The binder covered a mostly helical surface on an antitoxin VbhA family protein from Actinomycetes. This surface combined a stretch of leucine and isoleucine side chains with a tryptophan-bearing loop and several acidic and basic residues. All structures and binding effects described here were computed, and none was measured.

Target sequence: MTGMQLEERWPDLFEGLDEGQRDRIIEACADNWHEGWEPNREDLAFLVMRVRGQITTQEYLHRILKRAGVDAVAAHV

Starting binder, 89 residues: SKKEERREEIRESAMYIAKAIAKGNPETEEIVFDFFVKIGETITEEEFLKIQEEFIKKYSNKILSKKKIIYLSNQLRTLFQPRKLAELN

In silico complex, binder last:
């Protein structure tokens, strides 16, 4: 049990996940929460997309860098 | 092997983050790269927290704010430790 209530707050993000995927996401978020992360839909959605294989690792990293306020301007060649 | 593939993915991820943060500064790039490689390679939560604390102490508000360091390092560790807690339970 956690105080985050992720599935109750955003049940649509958990639709179609198998039990292992769901548990992995909840445990990962619990770790972040204990380190001061505020639960939010946007971060959870990016994690879910990566777990489901809908985005690549690089795409996930781009999004979390943007969320952290690091201007990850793609290096223009 | 799967262990070597994971290590290479950690390094690639760490370099991607380091380049985004360093913006062409090679000294900063190396510092950030080494940090995120260590973060991705951590086995225990205790080891992770120690590495994170040391980096915050030395580089908070010089390279990144404390909040950004915590957020990015937690998210990277989450990516490479997806089943650690489940496997230990």
């Amino acid at each position: 049990m956690t105080g985050m209530q992720l599935e109750e707050r955003w049940p649509d993000l958990f639709e179609g996940l198998d039990e292992g995927q769901r548990d992995r996401i909840i445990e990962a978020c619990a770790d972040n929460w204990h380190e001061g992360w505020e639960p939010n839909r946007e971060d959870l959605a990016f994690l879910v997309m990566r777990v489901r294989g809908q985005i690549t690792t690089q795409e996930y990293l781009h999004r979390i860098l943007k969320r952290a306020g690091v201007d990850a301007v793609a290096a223009h060649v | 092997s799967k262990k070597e593939e994971r290590r290479e993915e950690i390094r690639e991820s760490a370099m991607y983050i380091a380049k985004a943060i360093a913006k062409g500064n090679p000294e900063t790039e190396e510092i950030v790269f080494d940090f995120f490689v260590k973060i991705g390679e951590t086995i225990t939560e205790e080891e992770f927290l120690k590495i994170q604390e040391e980096f915050i102490k030395k580089y908070s508000n010089k390279i990144l704010s404390k909040k950004k360091i915590i957020y990015l390092s937690n998210q990277l560790r989450t990516l490479f430790q997806p089943r650690k807690l489940a496997e230990l339970n």

In the starting model, binder helix 4 ran across the site, helix 1 lay near target L61 and L65, and helix 3 approached target D31 and E35. Each step mutated the incumbent, the best design up to that point, and was compared with it.

## Step 1: L85I

Binder L85, on helix 4, rested against target E27. The prediction for L85I was no effect on binding to the target. Isoleucine kept no steady contact, which suggested that the leucine's contact had contributed little. L85 stayed.

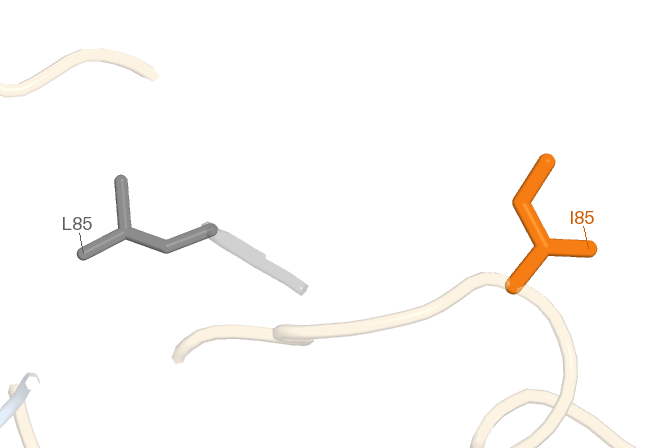
L85I, with the old binder laid onto the new pose and no target residue near enough to draw; close-ups show the old side chain in gray, the new in orange and target residues in blue. Throughout, dashed lines are the polar contacts of just the one model drawn; the text goes by what most predictions agree on, which may be fewer bonds.

## Step 2: A20N

Binder A20, on helix 1, touched target L65. With A20N, the binder was predicted to hold the target about as firmly. Asparagine kept L65, reached target A72 and hydrogen-bonded to the backbone of target V73. Elsewhere, binder K84 gained a salt bridge to target D31, while binder I17 and T78 each lost a contact. The gains and losses may have offset each other, and A20 was retained.

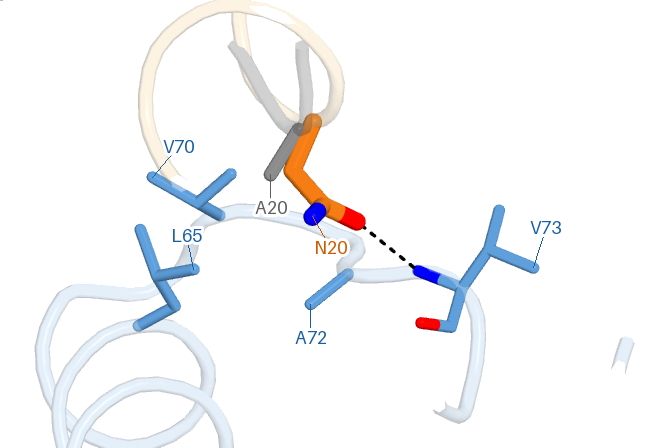
A20N beside target L65, V70, A72 and V73.

## Step 3: Y71M and N74H

Both positions were on helix 4. Binder Y71 lay against target W37, D43, I64, R67 and A68 and hydrogen-bonded to D43, while binder N74 touched target E35. Upon Y71M and N74H, the modelled complex formed less readily.

Histidine still touched E35, but methionine kept only A68. Losing the broad ring and its hydroxyl was the likelier cause, although the paired change could not establish that. Neither mutation was kept.

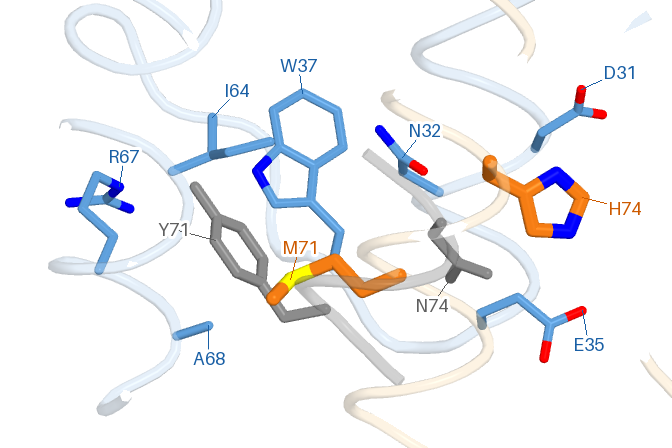
Y71M and N74H with target D31, N32, E35, W37, I64, R67 and A68.

## Step 4: E9H

Binder E9, on helix 1, hydrogen-bonded to target T57. If tested, E9H was expected to come out about level with the incumbent. Histidine had no persistent target contact. Elsewhere, salt bridges appeared from binder R77 to target E35 and from binder E87 to target R24, and some packing along helix 4 was lost. The T57 bond seemed dispensable in this design, though E9 remained.

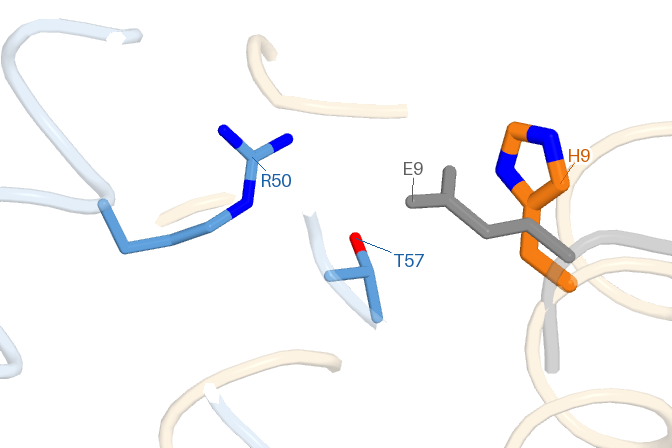
E9H near target R50 and T57.

## Step 5: N89H

Binder N89, the last residue of the chain, had no steady contact with the target. Computed binding for N89H was essentially unaltered. Histidine did not engage the target either, as might be expected at a loose chain end. The incumbent stood.

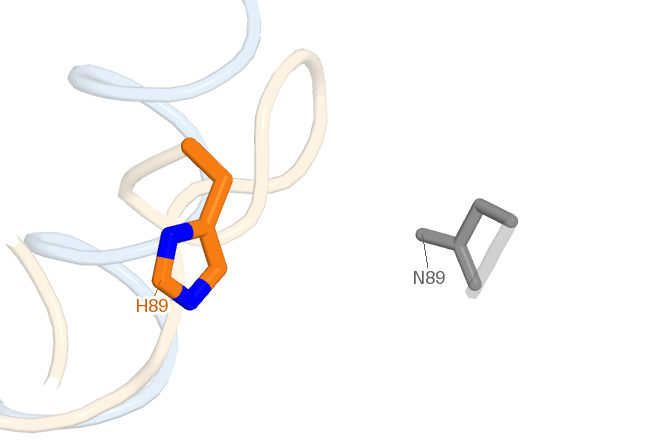
N89H, with the old binder laid onto the new pose and no target residue close enough to show.

## Step 6: Y71N

This step changed only binder Y71, which bonded to target D43 and lay among target W37, I64, R67 and A68. By prediction, Y71N seemed to hurt binding. The variant could not be placed on the target with confidence, so no new contacts could be assigned.

Asparagine can form hydrogen bonds, but it lacks tyrosine's reach and flat surface. Together with step 3, this pointed to a need for the large aromatic side chain, and Y71 stayed.

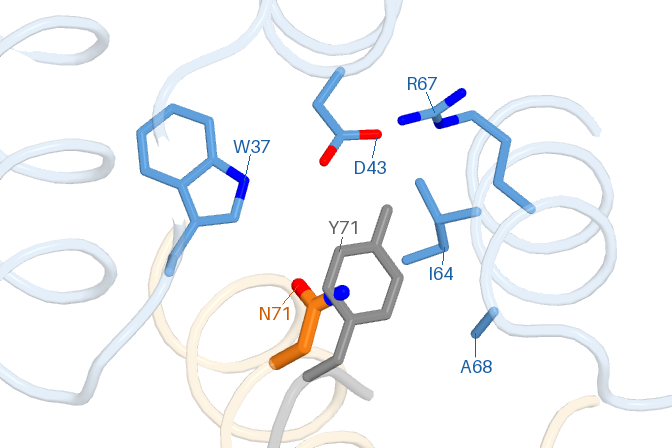
Y71N among target W37, D43, I64, R67 and A68.

## Step 7: E9M and L72Q

Binder E9 bonded to target T57, and binder L72, on helix 4, sat against target I64, L65 and A68. The prediction for E9M with L72Q was strongly unfavorable, and no reliable bound arrangement emerged.

Glutamine would have put a polar amide against three nonpolar side chains, a plausible cause, but this step alone could not separate the mutations. Both were dropped.

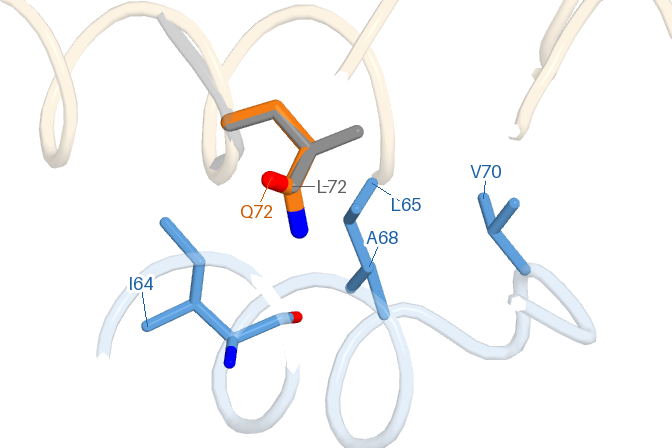
L72Q, with the variant laid onto the earlier design's pose, beside target I64, L65, A68 and V70.

## Step 8: K23Y and N89Y

Binder K23, in a loop, only grazed target D71 and A72, and binder N89 had no lasting contact. With K23Y and N89Y, the modelled binder held the target about as firmly as before.

Y23 found no steady partner, whereas Y89 lay against target R50 and V51 and bonded to the R50 backbone. Other contacts shifted, including the loss of binder L79's contact with R50, so the new tyrosine may simply have traded one interaction for another. Neither mutation was carried forward.

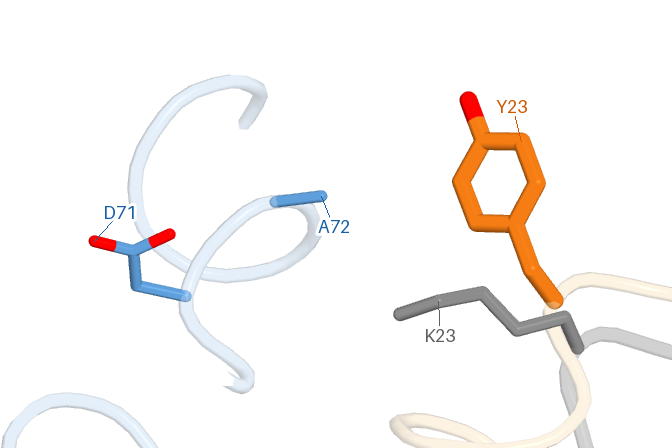
K23Y near target D71 and A72.

## Step 9: I17V

Binder I17, on helix 1, touched target L61 and L65. Upon I17V, the complex was predicted to form about as readily. Valine reached both leucines despite being one carbon smaller, which probably explained the tolerance. I17 was retained.

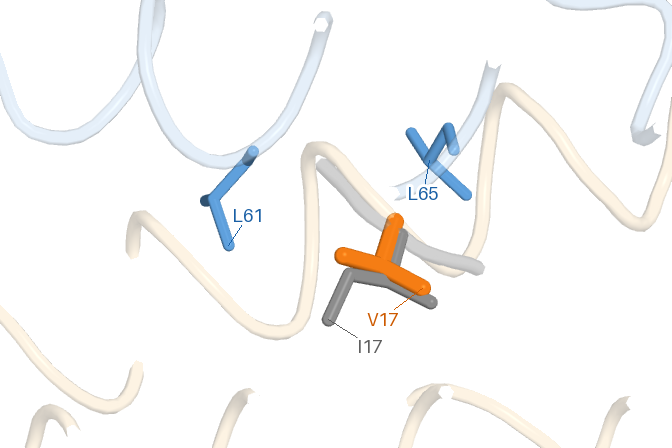
I17V against target L61 and L65.

## Step 10: E9M

Here E9M alone replaced the binder glutamate that bonded to target T57. If tested, it was expected to finish roughly level with the incumbent. Methionine only brushed target R50 and T57, and binder I21 lost its contact with target V70. E9 stayed.

Since E9M was tolerated by itself, the large loss in step 7 most likely came from L72Q.

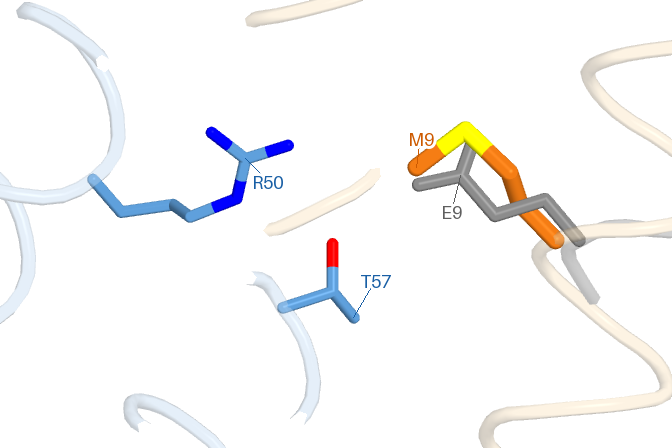
E9M near target R50 and T57.

## Step 11: Q75M

Binder Q75, in the middle of helix 4, hydrogen-bonded to target Y60 and touched target I64. Computed binding for Q75M was tighter, and the variant became the incumbent.

Methionine lay against target D43, Y60 and I64, with the binder backbone at this position bonding to Y60. The pose shifted: binder S13, L49 and R77 gained target L61, H34 and N32, respectively, while binder Y16 lost target H62 and binder I21 lost target V70. A flexible nonpolar chain probably suited the space beside Y60 and I64 better than an amide, though the repositioning may also have contributed.

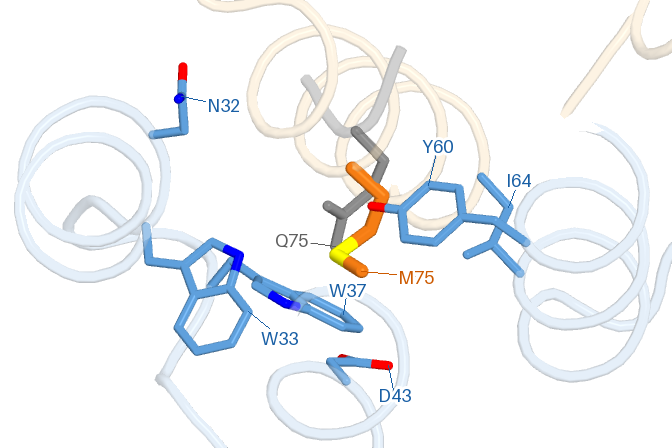
Q75M among target N32, W33, W37, D43, Y60 and I64.

## Step 12: Q81E

Binder Q81, on helix 4, touched target A28 and D31 and hydrogen-bonded to D31. In the prediction, Q81E seemed binding-neutral. Glutamate made only glancing contact with target R24 and A28. A carboxylate would be a poor partner for D31, and the contacts did not explain why losing that bond cost so little. Q81 was kept.

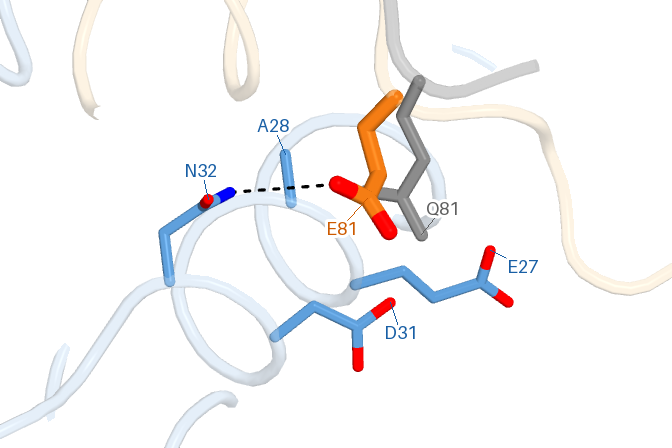
Q81E near target E27, A28, D31 and N32.

## Step 13: L76R

Binder L76, on helix 4, made only marginal contact with target L61. The predicted effect of L76R on binding was strongly unfavorable, and the variant had no trustworthy placement on the target.

The loss of so light a contact hardly accounted for this. A long, charged arginine may have crowded the nonpolar surface near L61 or disturbed the binder's own helix packing. L76 stayed.

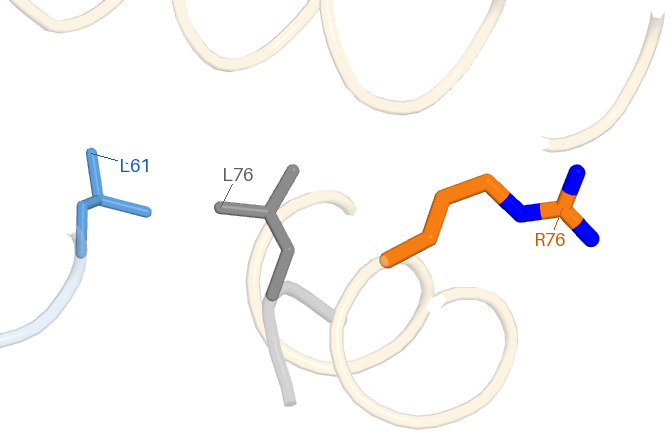
L76R beside target L61.

## Step 14: E9Q

Binder E9 still bonded to target T57, now in the design carrying M75. With E9Q, the binder was predicted to hold the target less firmly.

Glutamine made no steady contact, and the pose moved. Binder Y16 regained target H62, but the contacts of binder L49 with target H34 and binder R77 with target N32 disappeared. Histidine and methionine had also given up the T57 bond, without penalty, so the loss may have reflected disturbance of the newer pose more than that bond itself. E9 was retained.

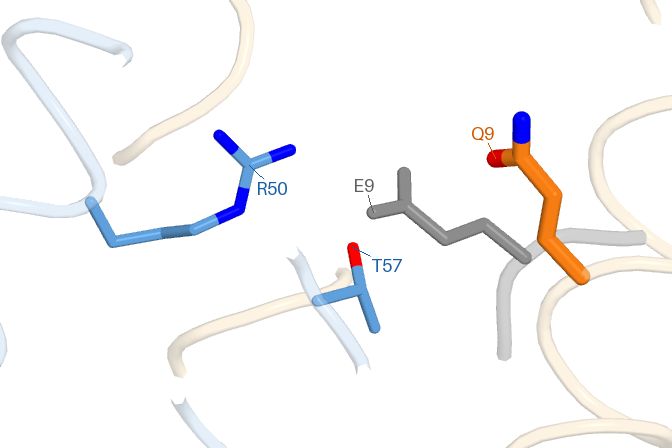
E9Q near target R50 and T57.

## Step 15: E45K and T78I

Binder E45, on helix 3, just reached target D31, a like charge. Binder T78, on helix 4, touched target A28 and L47 and bonded to target N32. Upon E45K and T78I, the modelled complex formed more readily, and both mutations entered the incumbent.

Lysine made salt bridges with target D31 and E35, while isoleucine lay against target A28, N32, W37 and L47. Binder R77 also gained a salt bridge to D31, and binder Q81 a bond to N32. Positive charge by the acidic pair and extra nonpolar bulk by W37 were both plausible benefits, but neither was isolated.

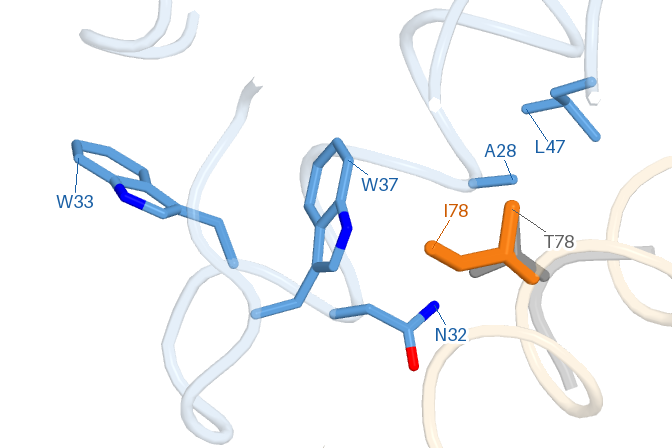
T78I among target A28, N32, W33, W37 and L47.

## Step 16: P82I

Binder P82, late in helix 4, only skimmed target R24. If tested, P82I was expected to come out ahead of the incumbent, and it was carried forward.

Isoleucine contacted target R24, I25, A28 and V51, while binder I78 gave up A28. The larger side chain probably filled a mostly nonpolar patch that proline had left open. Restoring a backbone NH may also have steadied the helix.

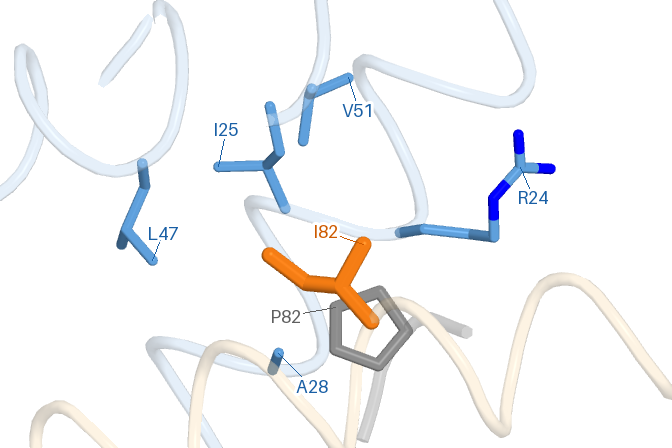
P82I among target R24, I25, A28, L47 and V51.

## Step 17: L79V

Binder L79, on helix 4, lay against target R50 and Y60. Computed binding for L79V was about unchanged. Valine kept both contacts and added target L47, which binder M75 now also reached. Either aliphatic side chain appeared adequate, and L79 stayed.

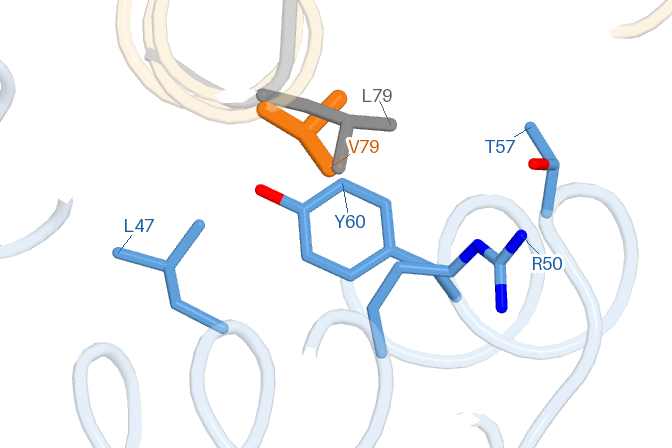
L79V beside target L47, R50, T57 and Y60.

## The resulting design

The best design was that of step 16, carrying E45K, Q75M, T78I and P82I. Its predicted binding was far better than that of the start, and its interface was modelled with confidence.

Final binder: SKKEERREEIRESAMYIAKAIAKGNPETEEIVFDFFVKIGETITKEEFLKIQEEFIKKYSNKILSKKKIIYLSNMLRILFQIRKLAELN

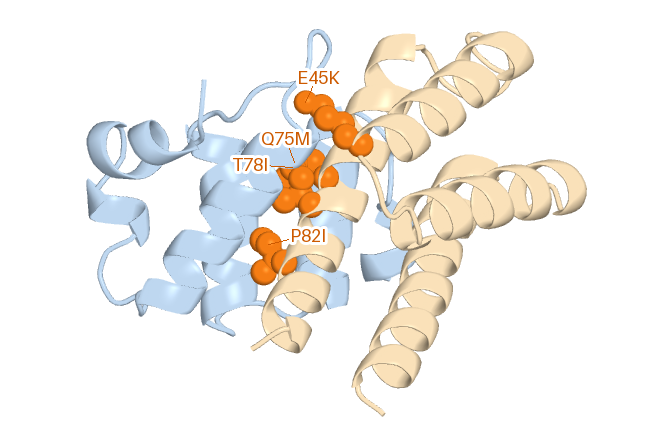
The whole final complex, with the target in pale blue, the binder in pale orange and side chains that differ from the start as orange spheres.

## What this target wanted

The predictions favored an interface carried by binder helix 4. Position 71 called for tyrosine, with its ring against target W37 and I64 and hydrogen bonds to target D43 and R67. Nonpolar side chains were favored along the rest of that face: leucine at 72 against target I64, L65 and A68, methionine at 75 by target Y60, leucine at 76, leucine or valine at 79, and isoleucine at 82 against target I25, A28 and V51. Binder Y16, I17 and A20 covered target L61 and L65 from helix 1.

Isoleucine at binder 78 and lysine at binder 45 were favored as a pair. In the final model, I78 met target W37 and L47. K45 touched target D31 and bonded to the backbone of target W33, while binder R77 supplied the salt bridge to D31.

The predictions argued against giving up Y71, against arginine at 76, probably against a polar residue at 72, and against glutamine at 9 once M75 was present. The substitutions tried at binder 17, 20, 23, 81, 85 and 89 made little predicted difference, even where they added contacts.